Client: The target is a DUF3558 domain-containing protein from Rhodococcus triatomae: MRAWGIVASTCAAVLVSGCSAGGQEGNSPFASPSSTSEIRKPRLTDLSARPDVIFDPCMDIPDDALRAAGLEPSTRSFEDVSSSDRTFLICAYRPGPRGMYVNIGSSNSTYDEYVAKESESELHEYDIDGRRAVTKHVGSRGGNCILTVETSYGTLGVTRDLFDSELPREQSCDGIDDMARIFLSHLPEGA

The starting nanobody is: QVQLVESGGGSVQAGGSLRLSCAASGSNFSFKSMGWYRQAPGKQRELVAAINFDGITDYADFVKGRFTISRDNAKNTVYLQMNSLKPEDTAVYYCKATRPVLFGLDELLEYWGQGTQVTVSS

Backbone model:
């Protein structure tokens, strides 16, 4: 059993907040104003020099976009993962009654890092709306599909896992591009 | 951290019954599958029964209707009701639970209990 070995770690790490000097301008300097504009902090961060994960799949996808993707917003579940060197903001949704599990992940792990890690996996690389994209399956048992798409800060992932083992495994990727296009349309500009 | 704890094992005469329980703790997610495997001395570990989140079951052929698997999703607990036990059912019984695939985790994660002994005397 091999995994990233990632344990969810809260922001208790000694991290100098970038909100004061750097990184600007996650906060709009023209702010039409939220006068009590909260300093928006990512739900998780890491200790690396990587970009912050600027898209939050649990908070930044409107309900009507979730429904257009076939997901029910009330099934939202936060399943974030981080480590000292990278962050995954992950949101799970249950799109219907047949036990299909969908998660949307946003990460500062890069597309090239993902592909290099998977060098012996069967990968199908292609293009979605001008972005590099790749699908793969995990394990031999049944229908899952992981789509990974390049972003400016790292990667956006969409995962479908069919809980019902009697469904054809080849159907696990059906429609995943269309789901991803919906989510990609909600990235911040330039992402 | 996820832990699986089995209970309900023990010794029984042939024809008797036992009910195994396995409770999972330390997860904030639903398990895709939970189930029971067994291993008799000198044999490979083998599936006994599995149950998915939606209640669909899979039984090994040797069960032949004698065992019933169920789960309580609210308690993250799986049960195996074992009736009409035979000496050949003597084994260590292991609980297994599988989480769904998650972006950033590129293999299915499986969790195993430590096992509980079932002994059926003739």

How does it sit?

Consultant: Every structure and outcome here is computed rather than measured. Numbering is sequential, not an antibody scheme.

The binder's CDR3 lies across the target's strands, with Val101 against target Val138 and Ile146, and Leu102 and Phe103 packed alongside. Binder Phe53 rests on the target's loop residue Phe163. Salt bridges join binder Lys32 to target Asp161, Arg99 to target Glu79, and Asp106 to target Lys117 and Lys136.

Client: What about leucine in place of Lys32, alanine in place of Gly104 and aspartate in place of Glu107?

Consultant: Lys32, in CDR1, contacts target Asp161 and Phe163; the other two, in CDR3, only graze the target. Predicted affinity decreases sharply. No reliable binding mode emerges, possibly because leucine cannot form the salt bridge.

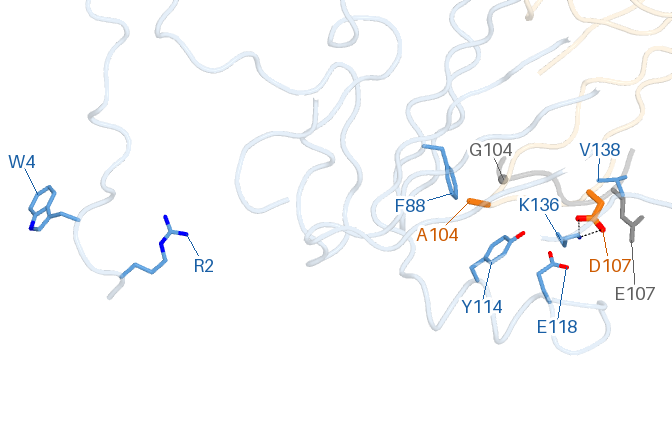
Alanine in place of Gly104 and aspartate in place of Glu107 (old gray, new orange), with target Phe88 and Val138 (blue). Here and below, any dashes link polar atoms that lie close in one sampled model; only those that persist from model to model count as bonds in the text.

Client: And histidine in place of Lys32, isoleucine in place of Phe53 and valine in place of Ile56?

Consultant: In CDR2, Phe53 shares target Phe163 with Lys32, while Ile56 has no steady partner. This variant comes out far behind in the prediction, its placement uncertain. Losing both charge pairing and aromatic packing may be responsible.

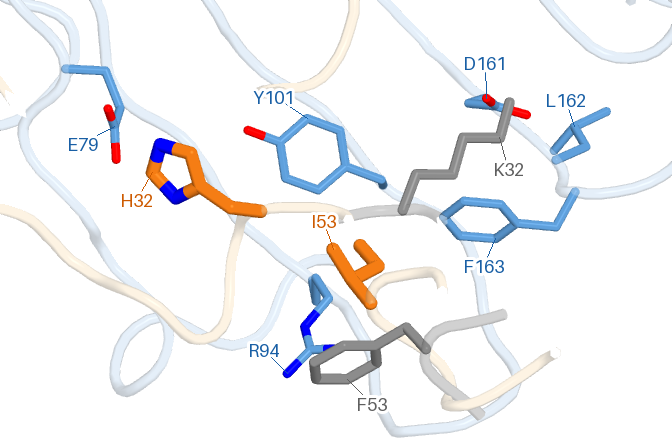
Isoleucine in place of Phe53 and histidine in place of Lys32, with target Asp161 and Phe163.

Client: Methionine in place of Leu102, leucine in place of Phe103 and aspartate in place of Glu107?

Consultant: Leu102 touches target Glu79, Ile90 and Asn103; Phe103 covers target Phe88, Gly105, Thr148 and Gly157. Predicted binding is greatly reduced, with no dependable structure. The target's glycines may leave a flat surface that suits a ring.

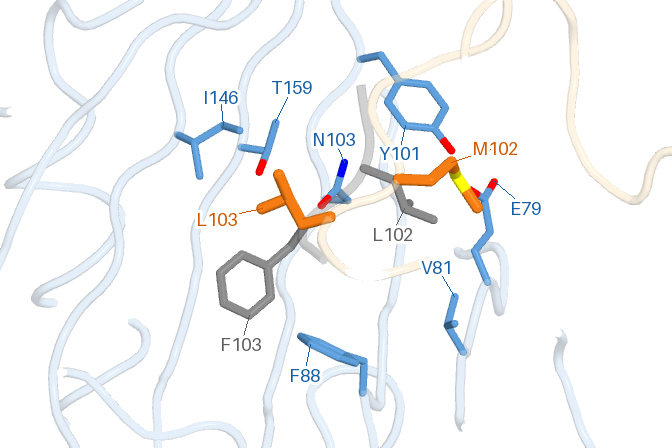
Leucine in place of Phe103 and methionine in place of Leu102, overlaid on the parent's pose, with target Glu79 and Phe88.

Client: Lysine in place of Arg99, arginine in place of Phe103 and threonine in place of Glu107?

Consultant: Arg99 pairs with target Glu79, and Phe103 lies among uncharged residues. Predicted affinity is much lower. The binder finds no clear position, perhaps because burying arginine is costly.

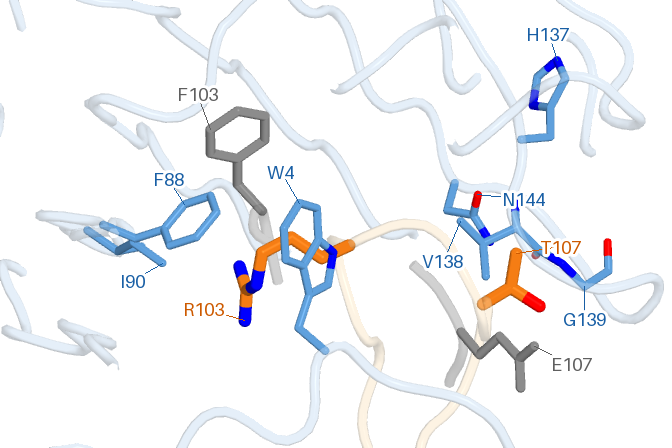
Arginine in place of Phe103 and threonine in place of Glu107, with target Phe88 and Val138.

Client: Aspartate in place of Asn28, proline in place of Val101 and tyrosine in place of Phe103?

Consultant: Asn28, in CDR1, makes no lasting contact. The backbones of Val101 and Phe103 hydrogen-bond to target Asn103. Predicted affinity increases, making this the parent sequence. Tyr103 keeps the ring's packing, reaches target Ser107 and hydrogen-bonds to target Thr155. Pro101 retains its Asn103 bond, and Gly104 gains a backbone bond to target Lys117. The hydroxyl or a stiffer loop could help, but neither is isolated.

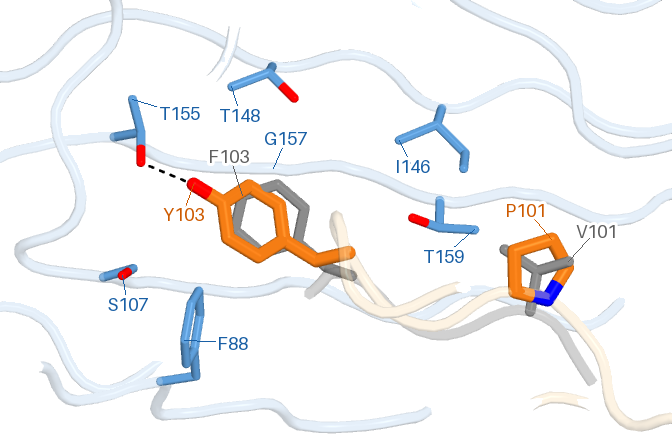
Tyrosine in place of Phe103 and proline in place of Val101, with target Phe88, Ile146 and Thr155.

Client: Methionine in place of Leu102, with phenylalanine in place of Tyr103?

Consultant: Leu102 now touches target Glu79 and Ile90, while Tyr103 holds target Thr155. The pair is predicted to destabilize the complex severely, leaving its geometry unresolved. Since the starting design accommodates phenylalanine, flexible methionine is a suspect.

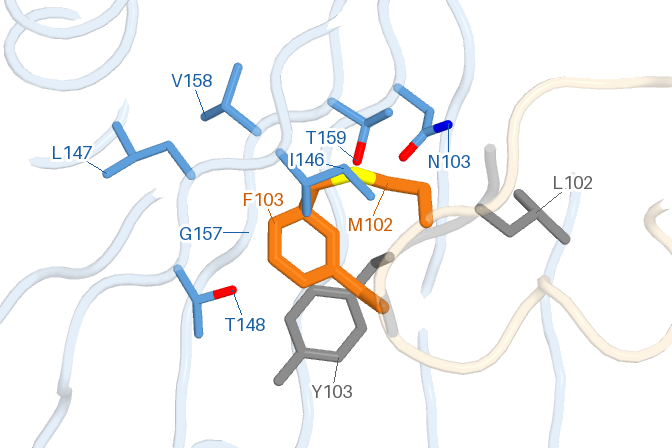
Phenylalanine in place of Tyr103 and methionine in place of Leu102, overlaid on the parent's pose, with target Asn103 and Thr148.

Client: Arginine in place of Ser30 and glycine in place of Ser33?

Consultant: In CDR1, Ser30 leans on target Phe163; Ser33 has no regular contact. Predicted affinity is lower. Arg30 merely brushes target Arg94 and Phe163, suggesting unwelcome bulk or charge, though glycine might also loosen the loop.

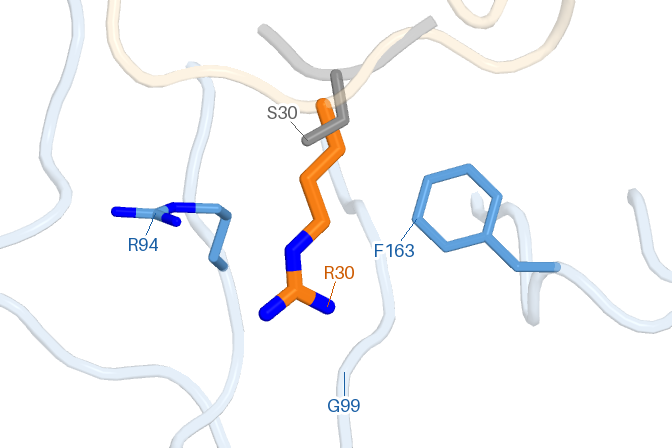
Arginine in place of Ser30, with target Arg94 and Phe163.

Client: Tyrosine in place of Asp54, proline in place of Ile56 and isoleucine in place of Leu105?

Consultant: Asp54 hydrogen-bonds to target Ser165, Ile56 now meets target Glu166, and Leu105 covers target Val81 and Phe88. Predicted binding is reduced. Tyr54 packs against target Phe163 and Asp164, but losing the hydrogen bonds and most contact at 56 and 105 probably outweighs that.

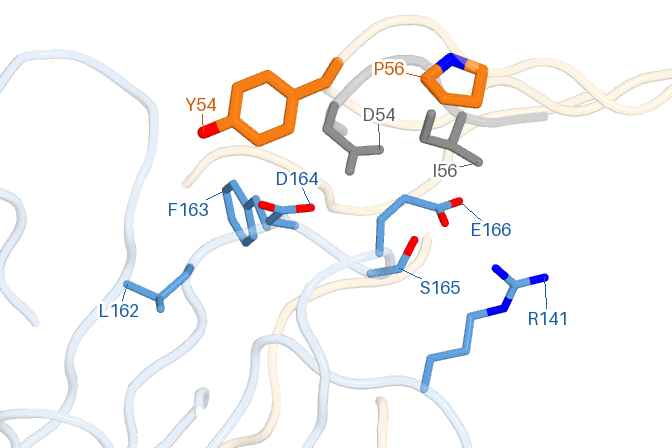
Tyrosine in place of Asp54 and proline in place of Ile56, with target Phe163, Ser165 and Glu166.

Client: How about asparagine in place of Phe53, glutamate in place of Asp54 and asparagine in place of Leu105?

Consultant: Phe53 and Leu105 each contact a target phenylalanine, and Asp54 sits near target Asp164. Predicted affinity decreases steeply, without a trustworthy arrangement. Polar asparagines plausibly match those hydrophobic surfaces poorly.

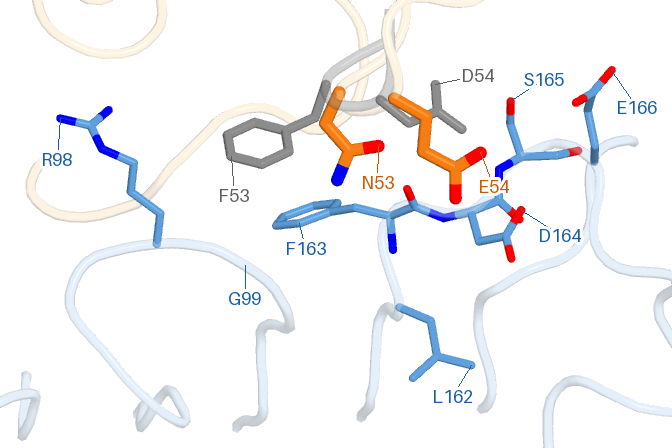
Glutamate in place of Asp54 and asparagine in place of Phe53, overlaid on the parent's pose, with target Phe163 and Asp164.

Client: Histidine in place of Lys32, isoleucine in place of Leu102 and aspartate in place of Tyr103?

Consultant: Their target partners include Asp161, Ile90 and Phe88, respectively. The prediction puts this variant far behind and cannot place it reliably. Trading a packed ring for a charge likely hurts, as may a mostly neutral histidine opposite target Asp161.

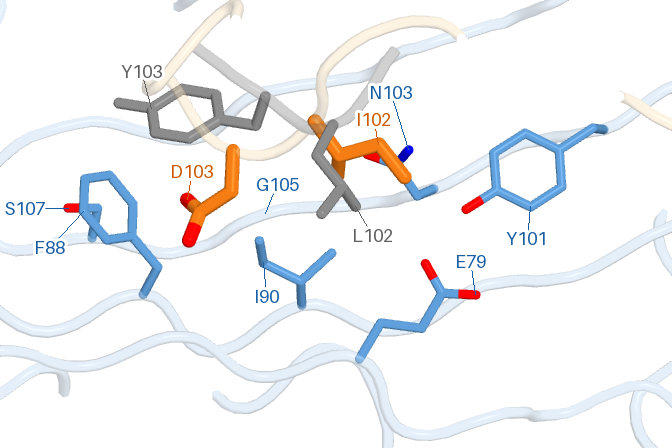
Aspartate in place of Tyr103 and isoleucine in place of Leu102, overlaid on the parent's pose, with target Phe88 and Ile90.

Client: Arginine in place of Phe53, valine in place of Ile56 and lysine in place of Tyr103?

Consultant: These rest on target Phe163, Glu166 and Phe88, respectively. Predicted binding is strongly reduced, and no convincing complex forms. Replacing both rings with flexible cations is a likely cause.

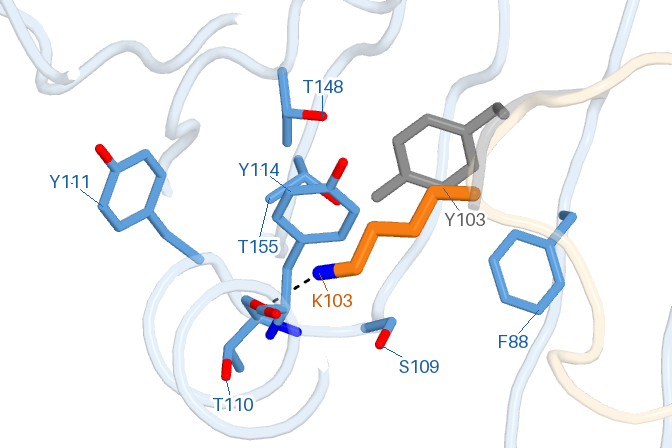
Lysine in place of Tyr103, with target Phe88, Thr148 and Thr155.

Client: Proline in place of Leu102, phenylalanine in place of Tyr103 and alanine in place of Gly104?

Consultant: The existing residues engage target Glu79, Thr155 and Lys117, respectively. Predicted affinity decreases. Those contacts disappear, although Pro102 still touches target Ile90. Gains such as Ala104 against target Phe88 and a salt bridge from Asp106 to target Lys117 apparently fail to compensate.

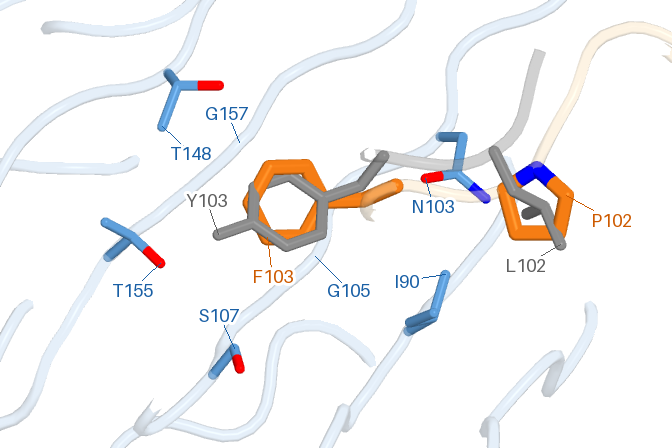
Phenylalanine in place of Tyr103 and proline in place of Leu102, with target Ile90 and Thr155.

Client: Tyrosine in place of Lys32, isoleucine in place of Phe53 and phenylalanine in place of Tyr103?

Consultant: In the parent sequence, they hold target Asp161, Phe163 and Thr155. Predicted affinity is far lower, with no settled orientation. A charge, a ring and a hydroxyl go together, so any could matter.

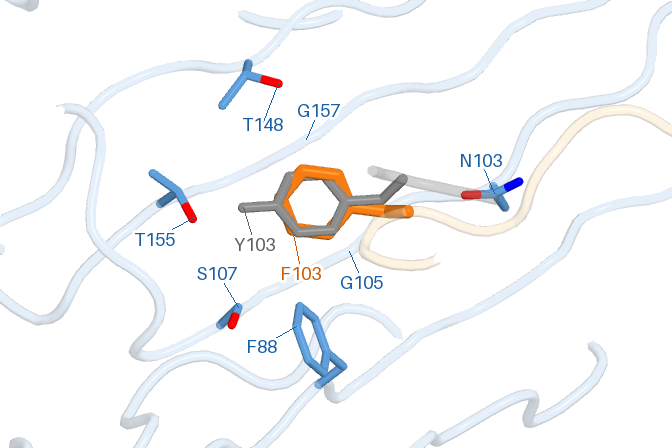
Phenylalanine in place of Tyr103, with target Phe88 and Thr155.

Client: Arginine in place of Lys32 and phenylalanine in place of Leu108?

Consultant: Lys32 pairs with target Asp161; Leu108, in CDR3, lacks a steady contact. These mutations are predicted to stabilize the complex and are carried forward. Arg32 preserves the salt bridge and packs against target Phe163, while Phe108 reaches target Val138. Either added contact could contribute.

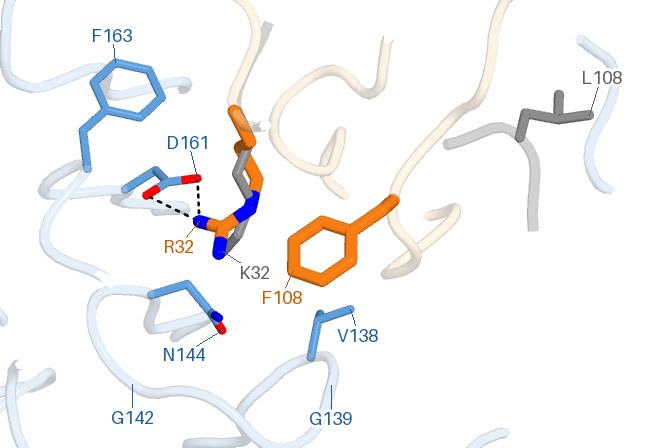
Arginine in place of Lys32 and phenylalanine in place of Leu108, with target Val138, Asp161 and Phe163.

Client: Glycine in place of Ser30, threonine in place of Asn52 and leucine in place of Phe108?

Consultant: Ser30 touches target Phe163, Asn52 in CDR2 hydrogen-bonds to target Ser165, and Phe108 meets target Val138. Predicted binding is improved, and all three are kept. Thr52 packs against target Arg141 and Ser165. Leu108 still reaches target Val138, so that ring seems dispensable. Asp28 gains salt bridges to target Arg94 and Arg98, perhaps because glycine lets CDR1 shift, while Arg99 loses its bridge to target Glu79.

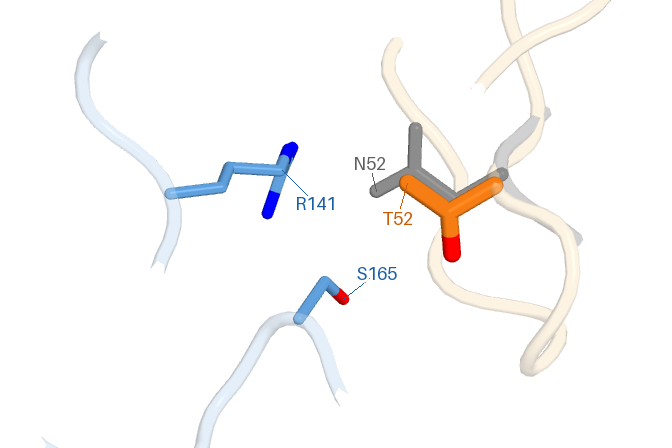
Threonine in place of Asn52, with target Arg141 and Ser165.

Client: Which design leads overall?

Consultant: That variant, whose predicted affinity is far higher than the start's. It carries Asp28, Gly30, Arg32, Thr52, Pro101 and Tyr103: QVQLVESGGGSVQAGGSLRLSCAASGSDFGFRSMGWYRQAPGKQRELVAAITFDGITDYADFVKGRFTISRDNAKNTVYLQMNSLKPEDTAVYYCKATRPPLYGLDELLEYWGQGTQVTVSS

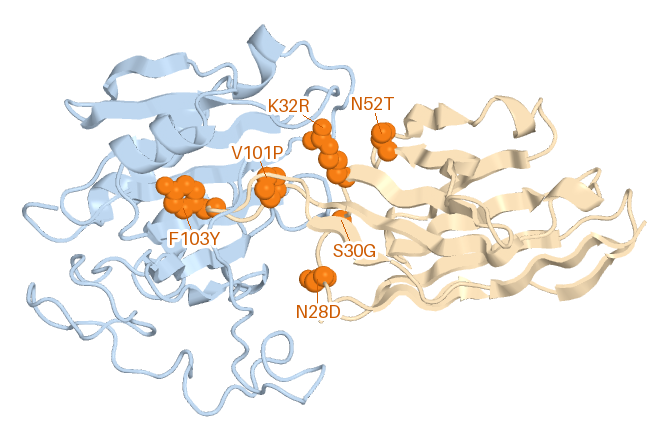
The final complex, target pale blue and binder pale orange, with side chains that differ from the start as orange spheres.

Client: What does this target want from a binder?

Consultant: The predictions favor a CDR3 fitted to the strands: proline at 101, leucine at 102 and an aromatic ring at 103, preferably tyrosine reaching target Thr155. Around it, they favor a positive residue at 32 for target Asp161, phenylalanine at 53 for target Phe163, and threonine at 52 and aspartate at 54 for target Ser165. An acid at 28 suits target Arg94 and Arg98, with a small residue at 30.

They argue against charged or aliphatic residues at 103, methionine at 102, and losing the charge at 32 or the ring at 53. Because every variant combines mutations, each of these preferences remains an inference.